# A nanobody against a DUF1330 protein, one mutation at a time

The binder, a nanobody, covers a two-part surface on a DUF1330 domain-containing protein from Actinomycetes. One part is a helical stretch that mixes leucines with charged and polar side chains, and the other is formed by neighboring strands.

Target sequence: MTVRLCALLWPHDGKDTELRRYEDAVLPLLTEHGGTLVARETVTRTSPDDPLEIHVLEFRDQAGLDGYLTDPRRLALEDDRVRAIARSQVLRLRA

Starting nanobody: QVQLQESGGGLVQAGGSLRLSCAASGNTDTIDLMGWYRQAPGKEREFVAAIGYLGISKYADSVKGRFTISRDNAKNTVYLQMNSLKPEDTAVYYCASDFGSYWGQGTQVTVSS

Predicted complex (target, then binder):
């Protein structure tokens, strides 16, 4: 069963570049887990309530999503993620 | 909206054990990843362990072999069994879900020598 997600990402103050750098490093791992980056959008922020980036991801199945989330290369960057990203929100989209 | 509530922290002697729990409530149908992070005084928050919806788990090198993460999807609860505790494990432990979309308030674990 295909899994579709929308991720909304808010950087810590002054950490826009670090958020993008982290995402640049981990998004390529998607394909190794049956995942596809459907869209990666940068938001024209008008308030701190707006995210900086919005991603639409699609995985062939739940096992692919689990594998991506727990990929050792992604987890090796977890401290970078926590330092760069203040908030995230993940919405499961209907297939 | 998801609320996370940690429990099980406390004071323990080195070599001892604790079991932390994190119960999720609210709209939990979309929780795919749950994990534990910790922050010691004067240090940055660091990753401890994570578990995916299908039960695949990963650990920080510093806790591998001593800590075990597990989850009960029916109860929307994740557990962290901490064995062979060391003074360096002293920290506030935070439960998090879905890439840090939701965080708990934290529970203090203190390991005395």
């Amino acid at each position: 069963m295909t899994v579709r997600l929308c991720a909304l990402l808010w950087p810590h103050d002054g950490k826009d570049t670090e958020l993008r750098r982290y995402e640049d490093a981990v998004l390529p791992l998607l394909t190794e887990h049956g995942g596809t980056l459907v869209a990666r959008e940068t938001v024209t922020r008008t308030s701190p309530d707006d995210p900086l980036e919005i991603h639409v991801l699609e995985f062939r199945d739940q096992a692919g999503l689990d594998g991506y989330l727990t990929d050792p290369r992604r987890l090796a960057l977890e401290d970078d993620r926590v330092r760069a990203i203040a908030r995230s929100q993940v919405l499961r989209l209907r297939a | 909206q998801v609320q996370l509530q940690e429990s099980g922290g406390g004071l323990v002697q080195a070599g001892g054990s604790l079991r932390l729990s994190c119960a999720a409530s609210g709209n939990t149908d979309t929780i795919d990843l749950m994990g534990w992070y910790r922050q010691a005084p004067g240090k940055e928050r660091e990753f401890v362990a994570a578990i995916g919806y299908l039960g695949i788990s990963k650990y920080a090198d510093s806790v591998k072999g001593r800590f075990t993460i597990s989850r009960d999807n029916a109860k929307n609860t994740v557990y962290l069994q901490m064995n062979s505790l060391k003074p360096e494990d002293t920290a506030v432990y935070y439960c998090a879900s879905d890439f840090g979309s939701y965080w708990g308030q934290g529970t203090q674990v203190t390991v005395s020598s």

The helical part runs from target Gln62 to Arg83, while the strands contribute Val3, Leu5 and much of Ala86 to Arg92. Residues are numbered sequentially along each chain, without an antibody numbering scheme. Each candidate adds one mutation to the working design, the best binder so far. Every structure and effect on binding described here comes from computation, with no experiment behind it.

## CDR3, between the helices and strands

Q: Binder Asp98, in CDR3, rests against target Val90. What does D98M do?

A: It scores far above the starting nanobody and becomes the working design. Met98 lies against target Glu78, and other contacts shift: binder Phe99 trades target Arg74 for Leu5, and binder Phe47 leaves target Leu75 and Glu78. Replacing a negative charge near Glu78 with a flexible, nonpolar chain probably relieves repulsion and makes burial easier.

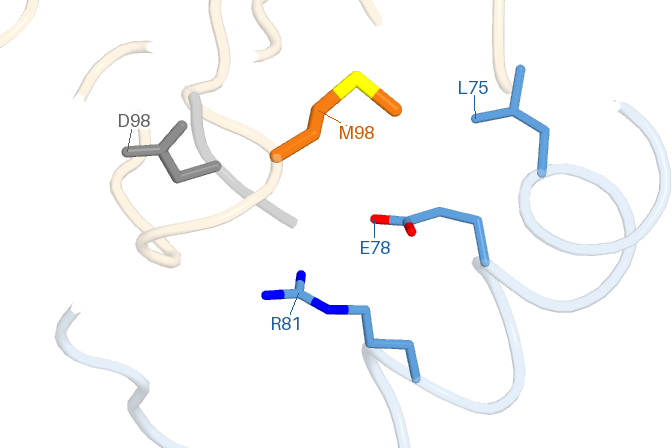
D98M near target Leu75, Glu78 and Arg81, with the old binder laid onto the new pose, the old side chain gray, the new one orange and target residues blue. Each close-up shows one of several predicted models, with close polar atoms joined by dashes; the description keeps to bonds found in a majority of the models.

Q: Next door, binder Phe99 touches target Leu5, Leu65, Leu69 and Val90. How does F99L fare?

A: This candidate badly underperforms in silico, so Phe99 stays. The binder cannot be placed reliably, leaving no new contacts to inspect. In this version of the binder, the smaller leucine may fill the hydrophobic patch too loosely.

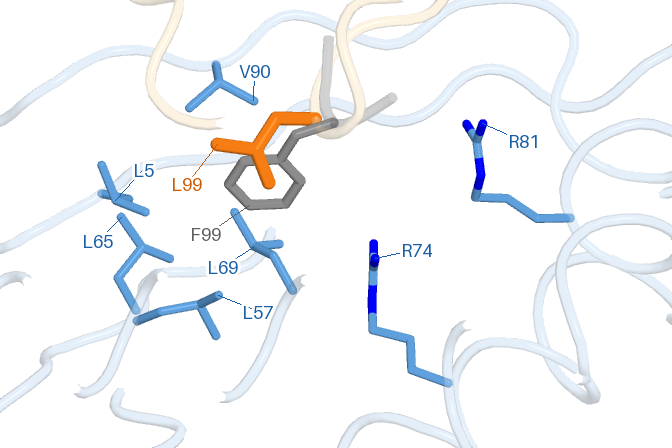
F99L among target residues including Leu5, Leu65, Leu69 and Val90.

## CDR2 and CDR1 along the helical face

Q: Binder Lys58, in CDR2, lies against target Thr70 and Leu75. What happens when K58G removes its side chain?

A: The mutation is computed to be favorable and is kept. Gly58 only grazes those two residues. In CDR1, binder Asp29 gains a salt bridge to target Arg92 and binder Thr30 gains hydrogen bonds to target Gln62 and Arg92, while binder Asp32 releases target Gln62 and Leu65. Losing the long lysine may let the nanobody settle differently.

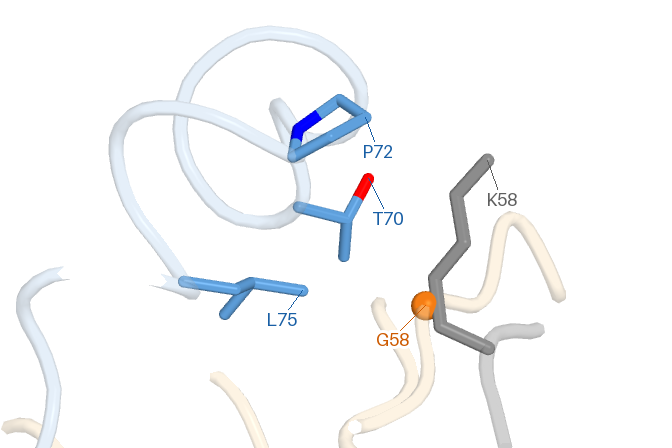
K58G beside target Thr70, Pro72 and Leu75.

Q: Binder Tyr53, in CDR2, makes a backbone hydrogen bond to target Asp66. Does removing its hydroxyl with Y53F matter?

A: The candidate scores about level with the working design and is set aside. Phe53 keeps the bond, as expected for an interaction that does not use the hydroxyl. The salt bridge to target Arg92 passes from binder Asp29 to Asp32.

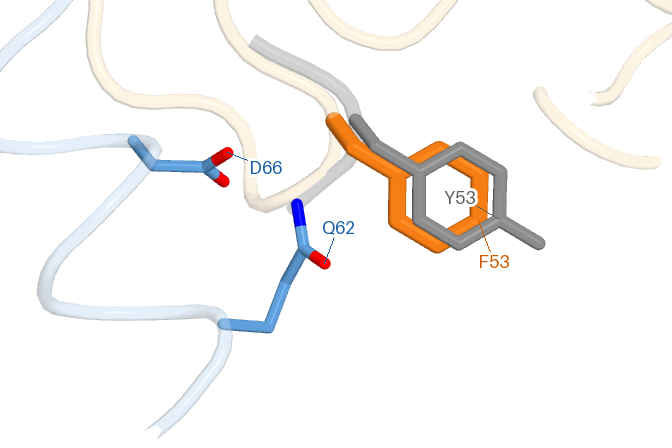
Y53F with target Gln62 and Asp66.

Q: Binder Ala50, in CDR2, is only just in reach of target Thr70 and Leu75. What comes of enlarging it with A50F?

A: It is predicted to destabilize the complex severely, and Ala50 remains. The ring does press against both residues, but binder Asp29 and Thr30 lose their polar links to the target. Its bulk may push the binder out of position, so added contact need not mean a better fit.

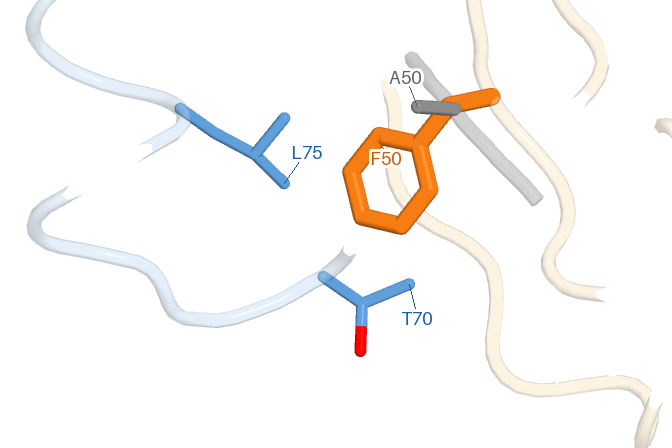
A50F next to target Thr70 and Leu75.

Q: In CDR1, binder Ile31 contacts target Leu65, Val90, Leu91 and Arg92. How does the unbranched replacement I31M compare?

A: No real change is predicted, and Ile31 stays. Met31 finds no lasting contact, while binder Phe99 picks up target Leu5 and binder Asp32 replaces Asp29 at target Arg92. These shifts may compensate, though the contacts do not clearly explain the tie.

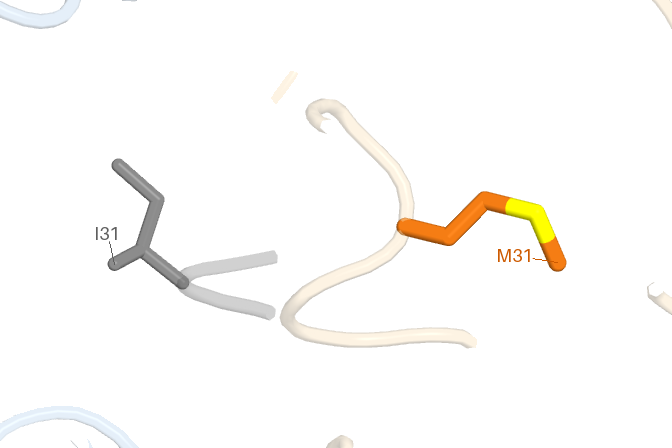
I31M, with the old binder laid onto the new pose and no target residue near enough to draw.

Q: Binder Gly52, in CDR2, brushes target Asp66 and Thr70. What is the effect of adding a methyl group with G52A?

A: The mutation is expected to help, and it joins the working design. Ala52 sits against target Asp66 and binder Ile56 meets target Thr70, although binder Asp29 and Thr30 give up their polar links. The methyl probably fills a small gap, and alanine may also steady the loop.

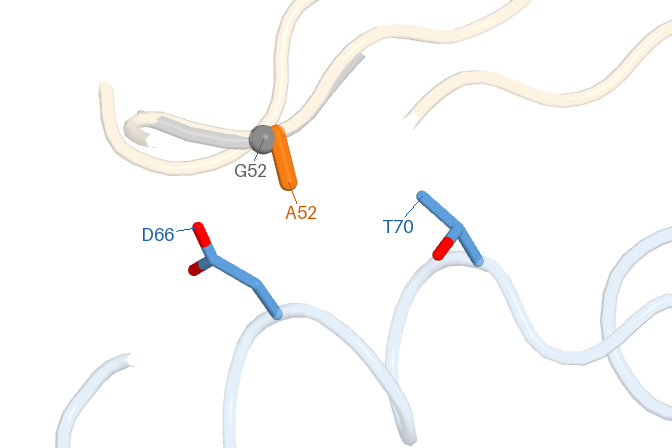
G52A facing target Asp66 and Thr70.

Q: Binder Leu54, in CDR2, covers target Gln62, Ala63 and Asp66 and makes a backbone hydrogen bond to Asp66. What follows from L54P?

A: The candidate scores far below the working design and is dropped. Pro54 has no stable contact, and binder Tyr53 also loses its backbone bond to target Asp66. Proline lacks an amide hydrogen and restricts the backbone, which likely disrupts the loop's hold on this aspartate.

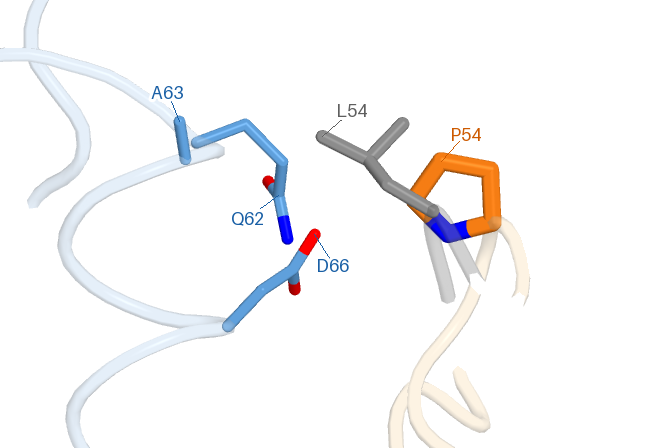
L54P with target Gln62, Ala63 and Asp66.

## The flanks of CDR2 and CDR1

Q: Binder Ser57, in CDR2, makes glancing contact with target Thr70. How does S57A perform?

A: It is computed to be roughly neutral and is not adopted. Ala57 has no persistent contact with the target, suggesting that the serine hydroxyl contributes little there.

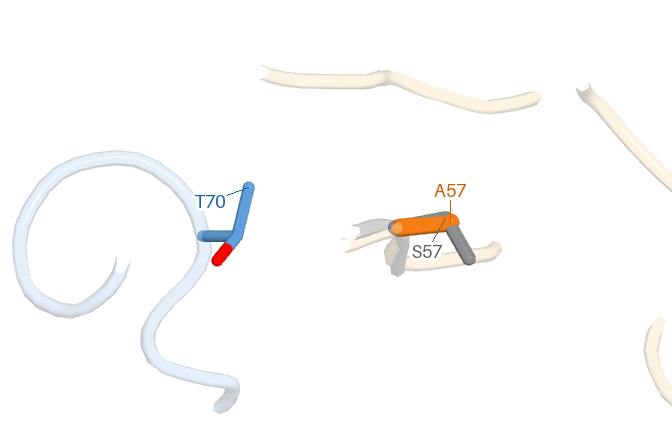
S57A near target Thr70.

Q: Binder Asp32, in CDR1, forms a salt bridge with target Arg92. What does lengthening it with D32E do?

A: The two designs perform alike in silico, so Asp32 stays. Glu32 loses the bridge and merely skims target Gln62. The bridge may be worth little, as is common for charge pairs that compete with water.

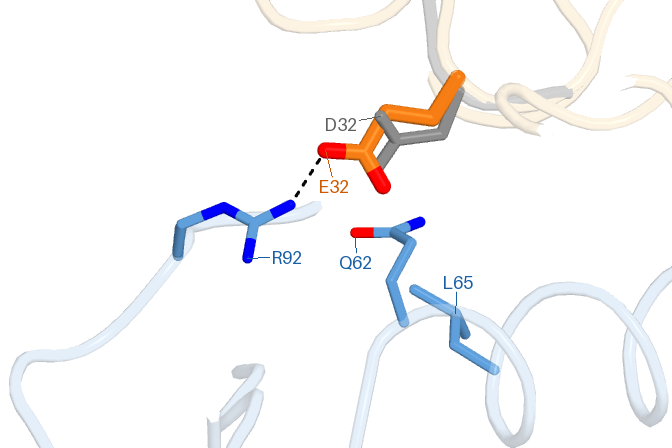
D32E with target Gln62, Leu65 and Arg92.

Q: Binder Tyr59, in CDR2, scarcely reaches target Leu75. What is the result of Y59V?

A: Predicted binding is about the same, and the working design keeps tyrosine. Val59 makes no consistent target contact, so the ring probably has little interface work to lose.

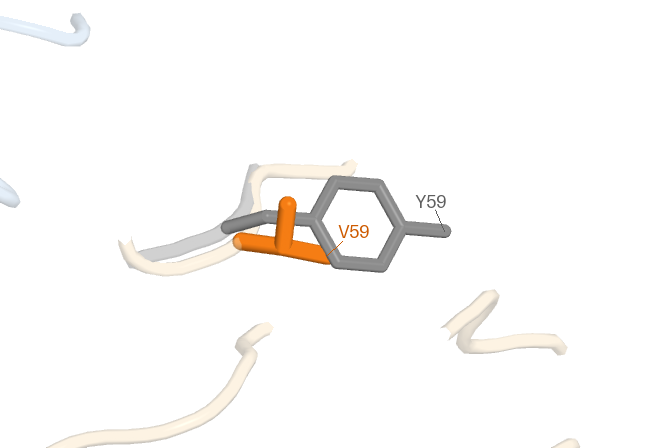
Y59V, with no target residue close enough to be drawn.

Q: D32T removes the charge that pairs binder Asp32 with target Arg92. How does this candidate compare?

A: It roughly ties with the working design and is left aside. Thr32 lightly touches target Gln62, Leu65 and Leu69, and binder Tyr53 gains contact with target Gln62. Together with D32E, this suggests that neither the bridge nor the charge is essential.

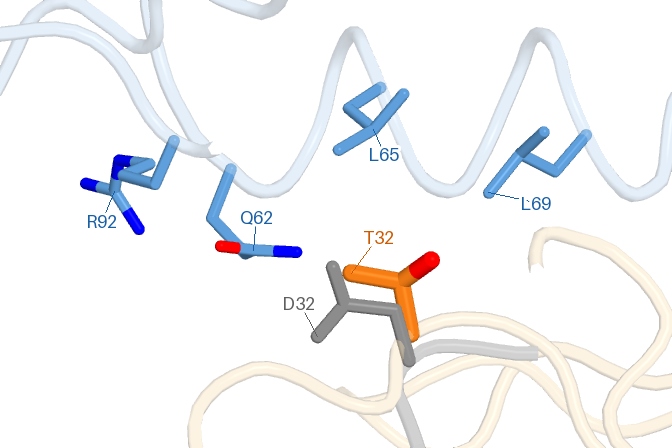
D32T among target Gln62, Leu65, Leu69 and Arg92.

## Around target Asp66 and Leu69

Q: Binder Leu54 lies across target Gln62, Ala63 and Asp66, with a backbone bond to the last. What does L54H bring?

A: It is expected neither to help nor to hurt, and Leu54 stays. His54 leans on target Gln62 and hydrogen-bonds to Asp66. Binder Tyr53 and Ser101 each lose a hydrogen bond, while binder Ile31 gains target Leu5, Leu65 and Val90. The ring plausibly replaces enough of leucine's packing for gains and losses to balance.

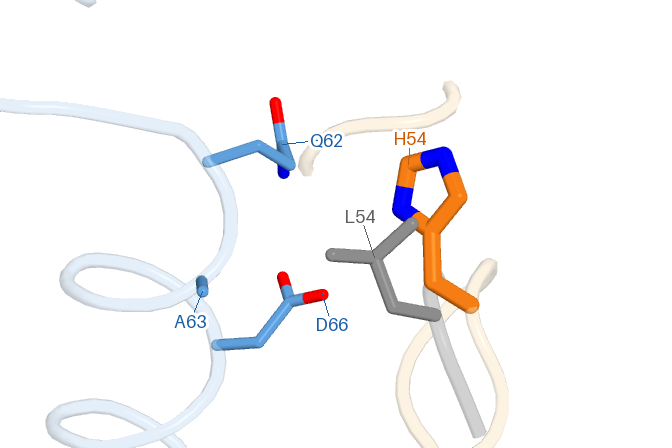
L54H beside target Gln62, Ala63 and Asp66.

Q: Binder Ala52 rests on target Asp66. How does A52E fare?

A: It is computed to be strongly unfavorable and is discarded. No dependable model of the complex emerges. Glutamate is probably too large for the space, and its charge may also repel target Asp66.

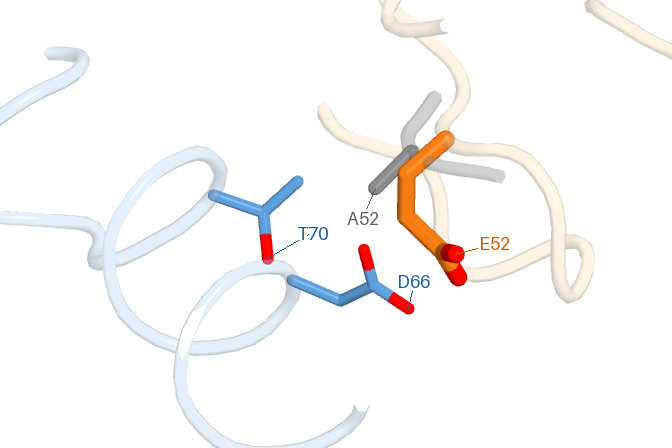
A52E with target Asp66 and Thr70.

Q: Binder Leu33, in CDR1, meets target Leu69. What happens with L33D?

A: This candidate underperforms in silico, so leucine is retained. Asp33 still touches target Leu69, and binder Tyr53 adds contact with target Gln62. The likely cost is chemical: a carboxylate gives up water to sit against a nonpolar side chain that cannot bond with it.

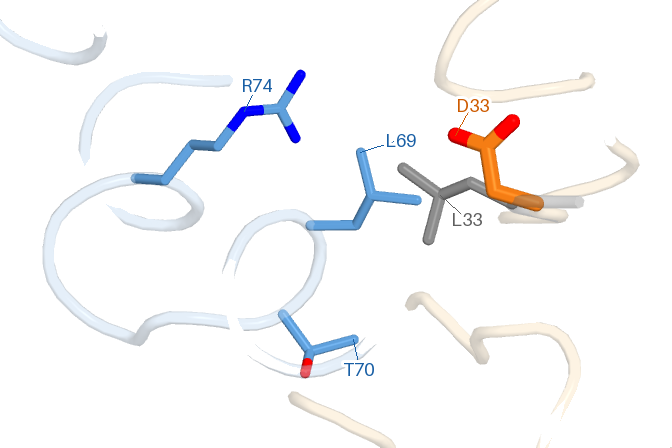
L33D near target Leu69, Thr70 and Arg74.

Q: L54N puts a small amide where binder Leu54 spans target Gln62, Ala63 and Asp66. Where does it score?

A: It scores below the working design and is not kept. Asn54 touches and hydrogen-bonds to target Asp66 but leaves Gln62 and Ala63, and binder Tyr53 and Ile56 lose their links to that aspartate. Since the neutral L54H also loses the Tyr53 bond, reduced packing is the likelier cause.

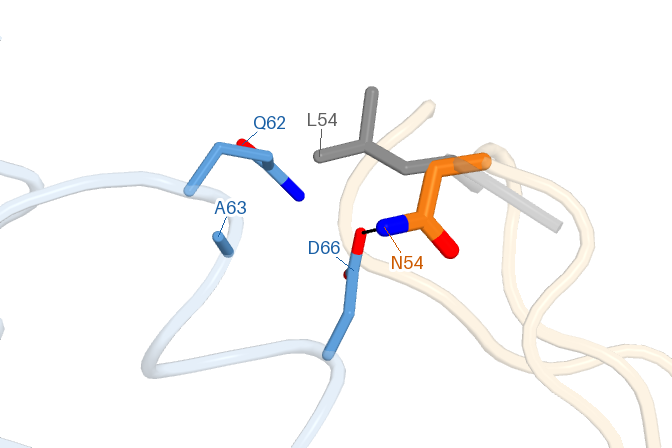
L54N alongside target Gln62, Ala63 and Asp66.

Q: A52R places a positive charge where binder Ala52 contacts target Asp66. What is the outcome?

A: The mutation is expected to hurt greatly, and Ala52 stays. The binder's placement is too uncertain to assign contacts. With both glutamate and arginine faring so poorly, size probably matters more here than the sign of the charge.

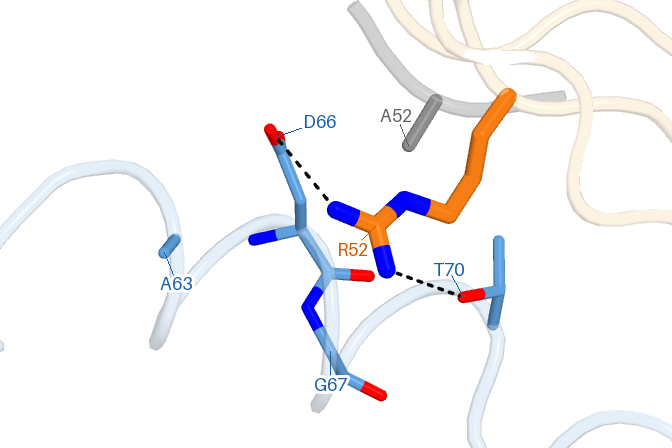
A52R with target Ala63, Asp66, Gly67 and Thr70.

Q: Binder Phe99, in CDR3, now touches target Leu69 and Val90. What does F99L do in the present working design?

A: It is predicted to stabilize the complex and is carried forward. Leu99 keeps both contacts and adds a backbone hydrogen bond to target Ser88, while binder Ile31 gains target Leu65, Val90 and Arg92. The earlier, much poorer F99L candidate lacks only K58G and G52A. These may seat the binder so that leucine fits, but neither can be credited alone.

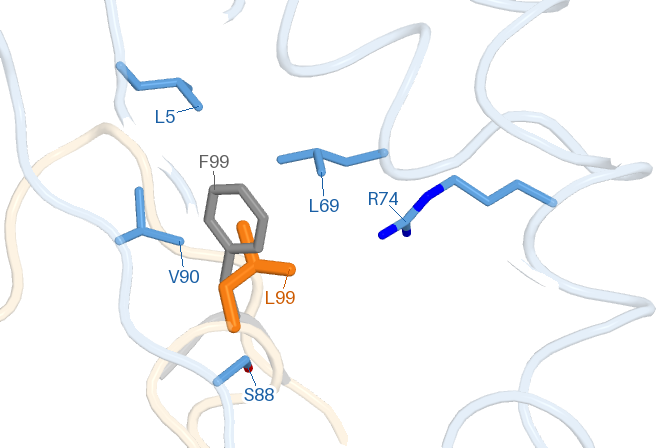
F99L with target Leu5, Leu69, Arg74, Ser88 and Val90.

## The whole interface

The best design combines G52A, K58G, D98M and F99L. It scores far above the starting nanobody, and its interface is modelled with confidence.

Final sequence: QVQLQESGGGLVQAGGSLRLSCAASGNTDTIDLMGWYRQAPGKEREFVAAIAYLGISGYADSVKGRFTISRDNAKNTVYLQMNSLKPEDTAVYYCASMLGSYWGQGTQVTVSS

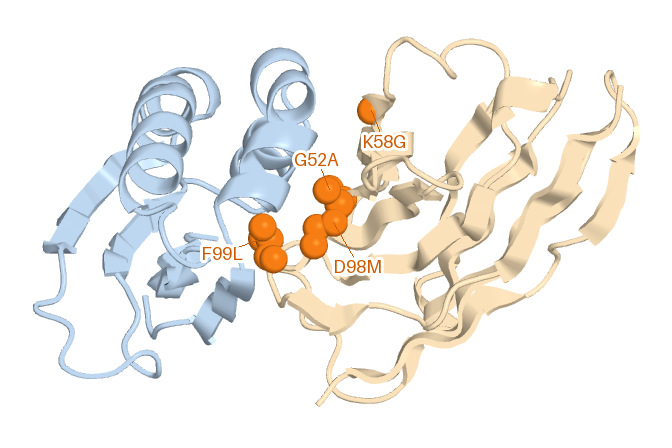
The final complex, with the target pale blue, the binder pale orange and side chains that differ from the start as orange spheres.

In CDR3, the predictions favor nonpolar side chains: methionine over aspartate at binder position 98, beside target Glu78, and a hydrophobic residue at 99, against target Leu69 and Val90. Whether leucine or phenylalanine suits position 99 depends on the rest of the binder. In CDR1, binder Leu33 is preferred to aspartate against target Leu69.

Around target Asp66, they favor a close-fitting CDR2, with alanine at binder position 52, leucine or histidine at 54, alanine over phenylalanine at 50 and glycine over lysine at 58. Binder positions 31, 32, 53, 57 and 59 tolerate the replacements tried. The final model also uses binder Tyr37, Glu44 and Phe47 along target Leu75 to Arg83, and binder Ser101 at target Ser88, though no candidate tests those positions.

The changes the predictions warn against are bulk at binder positions 50 and 52, proline or asparagine at 54, and aspartate at 33 or 98.